Biochemist: The target is an IscR-family DNA-binding transcriptional regulator from the Terrabacteria group, or possibly one domain of it: MTSEFSIAIHTLVFLNHKKDCQTSEKIAQNVCTNPVRIRKILTKLKKAGFVATKEGIDGGCHFIAEPDAVTLEMVAHALGETPVHVSKRTGSIDMDCQIASGMGDVMDDIYAQLNQACFERLSEMTITDIDALIFPNNVL

The starting design is a 78-residue minibinder: SLEEEIRRFFEEALSLIEEAGSEDGKELLDKGYNVFLSALRAIDEAGLSDEEKRRQARQLFESFARAFRRKLREKLAQ

The predicted pose of the binder on its target:
């Protein structure tokens, strides 16, 4: 997980709450980052179908997905992020020692299990759920 | 296959929505399908092994299907 994950969730909650189009400058001000970084993230969020852009004087970016249907798992996929970063494999498949030639696959499976657990937990949280943590008195 | 499971899932969901005549269900399906397919595409384009792509796609489908069925039941109860 990188800071891009946090910025993307913040951006989506902001846009979902605002209802109208917001410029990358306004989003960047709320997130406390620069607009260039926001625009790069918005490109990925637009490709994922979470947001759309509108051209012109009143243009900007707005939330278009169903907030109950956008999970944090989907946000991670939109950014191309895996929760647990897999480091360089140890050993080598070409070695005669079964430990040296076999541990890479064992560790790959361990990392896959950890990432599966992270994705399962992320799938339990939606943009609506995060909004509710910020606005606990906003009952619908 | 996973592709066949996904296809059947959305075909069954559409059939239920059409039988109920639910506009809210139709909107849920259209929006849900779009973001689900985008997430699958993002997994496929990632710099991951084929095995890891298959694992993440399966996990994504199972989590989506569980949440979507729950939400669809709520919409069709209206």
């Amino acid at each position: 997980m990188t800071s891009e994950f946090s910025i993307a969730i913040h951006t989506l909650v902001f846009l979902n709450h605002k209802k109208d189009c917001q410029t990358s400058e306004k989003i960047a001000q709320n997130v406390c980052t620069n607009p260039v970084r926001i625009r790069k993230i918005l490109t990925k969020l637009k490709k994922a179908g979470f947001v759309a852009t509108k051209e012109g004087i009143d243009g900007g970016c707005h939330f278009i997905a169903e907030p109950d249907a956008v999970t944090l798992e989907m946000v991670a996929h939109a950014l191309g992020e895996t929760p647990v970063h897999v480091s360089k494999r140890t050993g080598s498949i070409d070695m005669d020692c079964q430990i040296a030639s076999g541990m890479g696959d064992v560790m790959d499976d361990i990392y896959a299990q950890l990432n599966q657990a992270c994705f399962e937990r992320l799938s339990e949280m939606t943009i609506t759920d995060i909004d509710a943590l910020i606005f606990p008195n906003n009952v619908l | 296959s996973l592709e066949e499971e996904i296809r059947r899932f959305f075909e069954e969901a559409l059939s239920l929505i059409e039988e109920a005549g639910s506009e809210d269900g139709k909107e849920l399906l259209d929006k849900g399908y779009n973001v689900f397919l985008s997430a699958l595409r993002a997994i496929d384009e990632a710099g991951l092994s084929d095995e890891e792509k298959r694992r993440q796609a399966r996990q994504l489908f199972e989590s989506f299907a569980r949440a979507f069925r729950r939400k669809l039941r709520e919409k069709l109860a209206q």

Where do they meet?

Structural biologist: Binder helices 2 and 3 cover a mostly helical site. It includes the target's Phe50, Met74, His77 and Phe119, along with acidic Glu66, Asp68 and Glu73. None of these binders has been made or assayed; structures and binding effects alike are predictions.

Biochemist: Suppose someone swaps in R41H, on helix 2. Is that an upgrade?

Structural biologist: No, a large predicted downgrade. Binder Arg41 only grazes target Lys47, yet the mutant has no reliable bound arrangement. So slight a contact doesn't explain the loss.

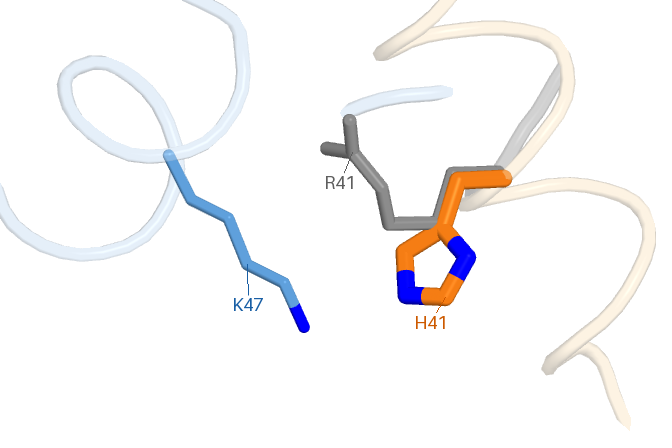
R41H near target Lys47, with the old side chain gray, the new one orange and the target residue blue. In every panel, a dashed line is a polar contact in that particular model; the discussion ignores those that don't recur across predictions.

Biochemist: Would K31L with R66N improve our starting design?

Structural biologist: No, a severe setback is predicted. Binder Lys31, on helix 2, rests against target Glu66, while binder Arg66, on helix 3, brushes target Glu120 and Ser123. The mutant cannot be placed confidently. Removing positive charges near acids may hurt, but neither mutation is isolated.

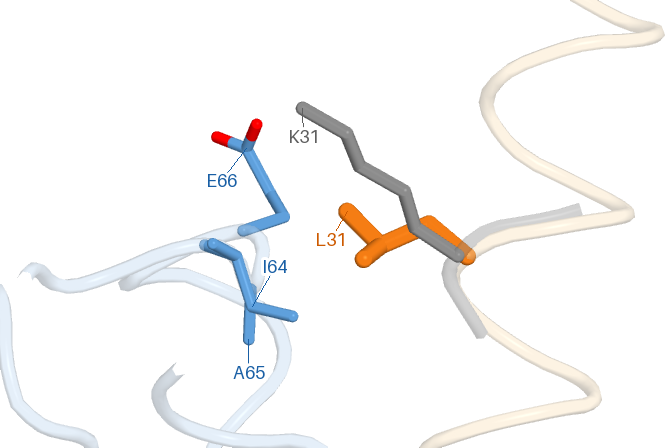
K31L overlaid on the earlier pose, with target Ile64, Ala65 and Glu66.

Biochemist: Is L60R, on helix 3, deleterious to binding?

Structural biologist: Yes, strongly so in the prediction. Binder Leu60 nestles against target Glu73 and Met74, and with arginine no convincing complex emerges. A long, charged side chain probably fits poorly there, despite the nearby acid.

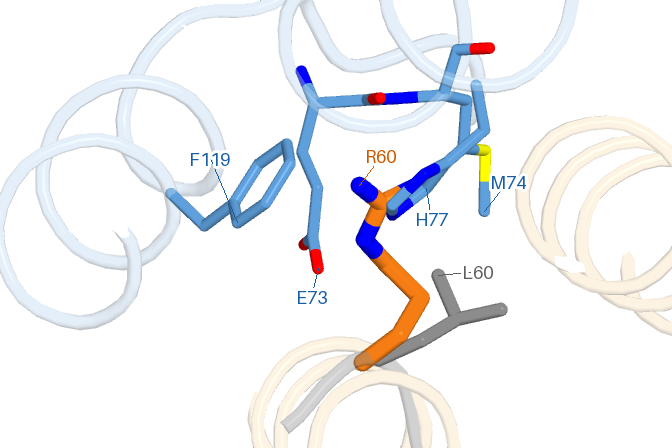
L60R overlaid on the earlier pose, with target Glu73, Met74, His77 and Phe119.

Biochemist: Would S63N, on the same helix, be an upgrade?

Structural biologist: Yes, a predicted upgrade, and it becomes the best design so far. Asparagine keeps serine's hydrogen bond to target Glu73 and also touches target Ser123, so its extra reach may help. Binder Val35 gains target Ala69, and binder Gln59 hydrogen-bonds to the backbone of target Gln116, though binder Leu60 leaves target Met74.

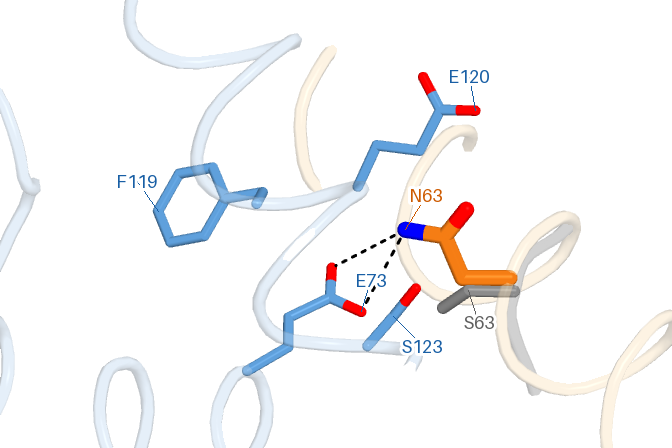
S63N with target Glu73, Phe119, Glu120 and Ser123.

Biochemist: Would adding L28F, on helix 2, improve on that?

Structural biologist: Yes, modelled binding improves, and the mutation is kept. Leucine has no lasting target contact, whereas the larger ring lies against target Glu66, Asp68 and Ala69, plausibly extending the interface. Binder Lys71 and Lys75 gain salt bridges to target Asp129 and Asp68, respectively, although Lys71 loses a hydrogen bond to the target backbone.

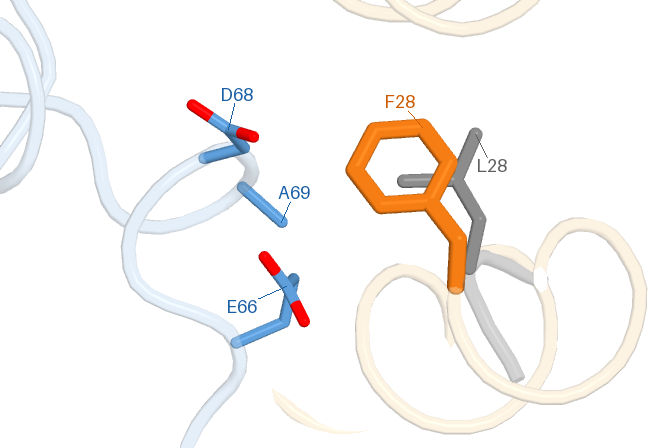
L28F with target Glu66, Asp68 and Ala69.

Biochemist: Is N63D deleterious?

Structural biologist: Yes, predicted binding falls sharply. Aspartate packs much as asparagine does, but the hydrogen bond to target Glu73 disappears. Its negative charge now sits beside that acid, making repulsion the likely cause.

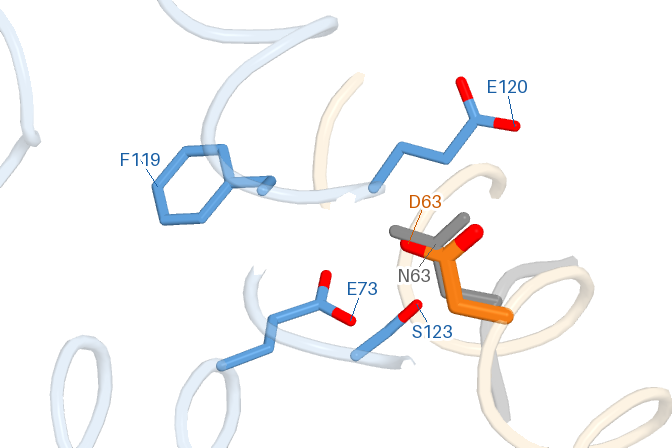
N63D with target Glu73, Phe119, Glu120 and Ser123.

Biochemist: Suppose Q56R and N63D go in together. Is that an upgrade?

Structural biologist: No, a steep computed downgrade. On helix 3, binder Arg56 retains glutamine's contact with target Phe119 and adds a hydrogen bond to target Thr82. But binder Asp63 again faces target Glu73, and its effect alone suggests it drives this loss.

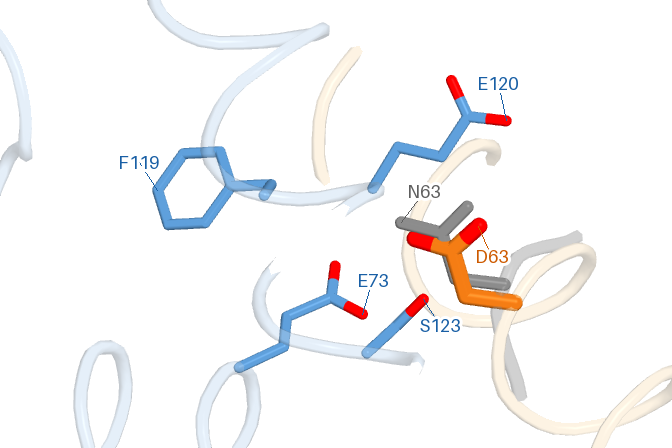
N63D in the double mutant, with target Glu73, Phe119, Glu120 and Ser123.

Biochemist: Would R66I improve the best design so far?

Structural biologist: No, it's predicted to be a lateral change, and it isn't kept. Isoleucine gives up arginine's glancing contacts with target Glu120 and Ser123, which apparently contribute little in this design.

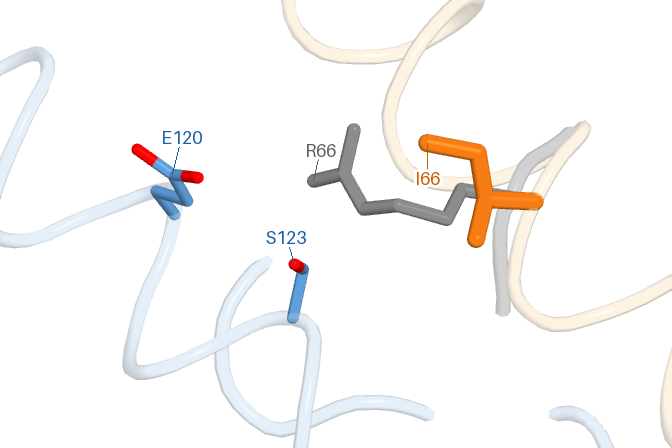
R66I with target Glu120 and Ser123.

Biochemist: Does A65S, on helix 3, harm binding?

Structural biologist: No, it is computed to be neutral, so alanine stays. Neither side chain steadily touches the target, which probably leaves the new hydroxyl nothing to offer the interface.

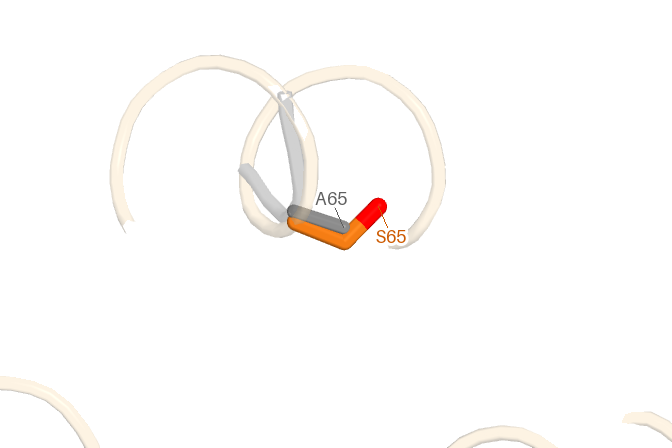
A65S, with no target residue close enough to draw.

Biochemist: And is Q59L an upgrade?

Structural biologist: No, more of a wash for predicted binding, and glutamine stays. Leucine still leans on target Gln116 and Phe119 but cannot hydrogen-bond to the former's backbone. That bond seems dispensable, or perhaps nonpolar packing compensates.

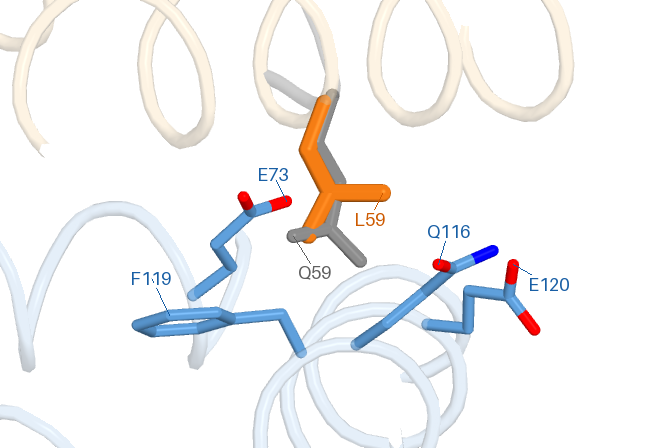
Q59L with target Glu73, Gln116, Phe119 and Glu120.

Biochemist: Would switching to the K31Y and K71Y mutant be an improvement?

Structural biologist: No, a major predicted setback. Binder Tyr31 still meets target Glu66, but Tyr71, on binder helix 3, loses lysine's salt bridges to target Asp68 and Asp129. Packing also thins elsewhere. I suspect the missing charge at 71, though either mutation could contribute.

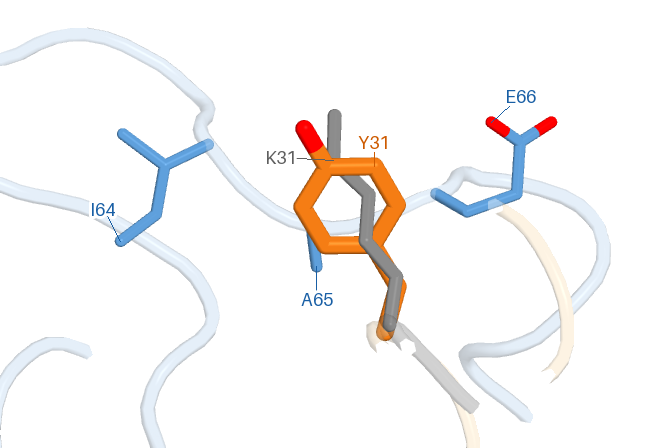
K31Y with target Ile64, Ala65 and Glu66.

Biochemist: Is I43L with R66M deleterious?

Structural biologist: Yes, the predicted loss is large. On helix 2, binder Leu43 touches target His77 as isoleucine does. Binder Met66 drops arginine's faint contacts, and binder Val35 loses target Ala69. The neutral R66I result casts suspicion on side-chain shape at 43, but these contacts don't explain so large a drop.

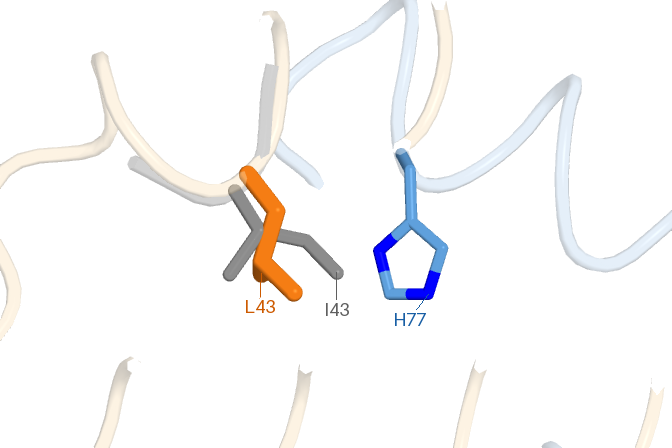
I43L with target His77.

Biochemist: Suppose we pair Q56R with K75R. An upgrade?

Structural biologist: Yes, a predicted upgrade, and both are carried forward. Binder Arg56 again keeps target Phe119 and adds a hydrogen bond to target Thr82. Farther along helix 3, binder Arg75 forms a salt bridge with target Glu66, replacing lysine's with target Asp68. Arginine's reach may help at either position, so neither gets sole credit.

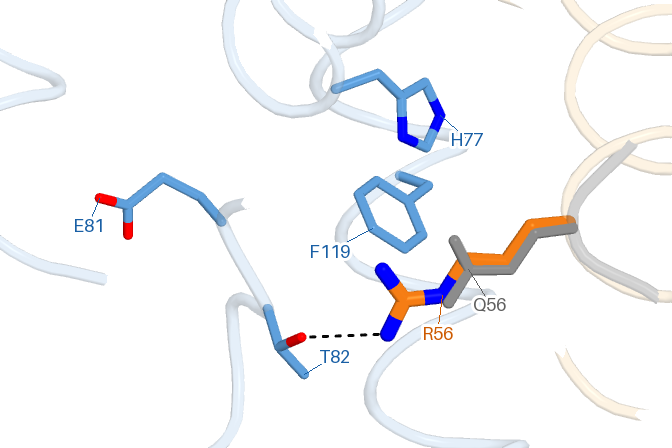
Q56R with target His77, Glu81, Thr82 and Phe119.

Biochemist: Would N63K improve that design?

Structural biologist: No, the prediction is a severe setback. Binder Asn63 hydrogen-bonds to target Glu73 and touches target Ser123, while the mutant has no dependable placement. Lysine's charge ought to suit the acid, so it may simply be too long.

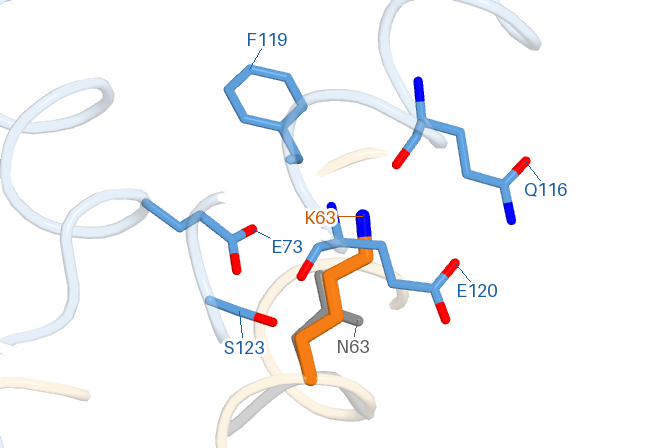
N63K overlaid on the earlier pose, with target Glu73, Gln116, Phe119, Glu120 and Ser123.

Biochemist: Is A42T with R66N harmful?

Structural biologist: Yes, binding is expected to weaken. On helix 2, binder Thr42 keeps alanine's contact with target His77, but nearby packing on target Ala48, Phe50 and Ala69 is lost as contact with target Val70 appears. In the best design so far, binder Arg66 now forms a salt bridge with target Glu120, which asparagine loses. Either added bulk or lost charge could be responsible.

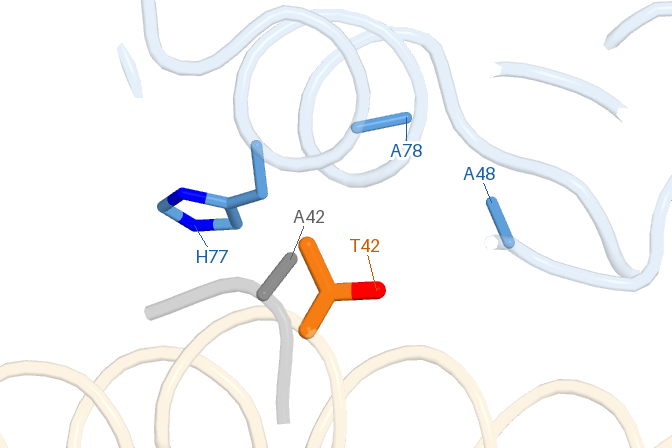
A42T with target Ala48, His77 and Ala78.

Biochemist: Would I43N with K71L be an upgrade?

Structural biologist: No, a large predicted downgrade, with no trustworthy bound structure. A polar amide replaces the isoleucine resting on target His77, and leucine cannot make lysine's salt bridges to target Asp68 and Asp129. Both changes could plausibly hurt.

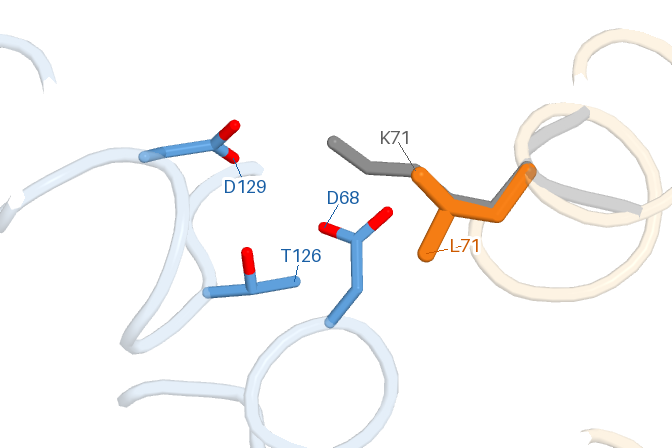
K71L overlaid on the earlier pose, with target Asp68, Thr126 and Asp129.

Biochemist: Which design comes out best overall?

Structural biologist: The one carrying L28F, Q56R, S63N and K75R. It has a confidently modelled interface and is predicted to bind far better than the start: SLEEEIRRFFEEALSLIEEAGSEDGKEFLDKGYNVFLSALRAIDEAGLSDEEKRRRARQLFENFARAFRRKLRERLAQ

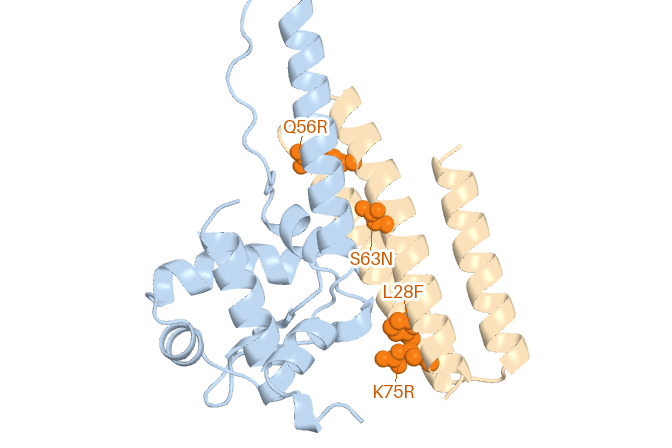
The final complex, with the target pale blue, the binder pale orange and side chains that differ from the start as orange spheres.

Biochemist: So what does this target want from a binder?

Structural biologist: The predictions favor nonpolar packing, with binder Val35, Ala39 and Phe64 on target Met74, binder Ala42 and Ile43 on target His77, and binder Leu60 against target Glu73. They also favor an aromatic ring at binder position 28 and a compact, neutral hydrogen-bond donor at 63.

Around these, binder Arg66, Lys71 and Arg75 supply positive charge to the target's acids, binder Glu45 pairs with target Lys47, and the long binder Arg56 reaches target Thr82. Binder positions 59 and 65 each tolerate the substitution examined.

The predictions argue against aspartate or lysine at binder position 63, arginine at 60 and histidine at 41. Replacing binder Lys31, Ile43 or Lys71 also looks risky, though that evidence comes only from paired mutations.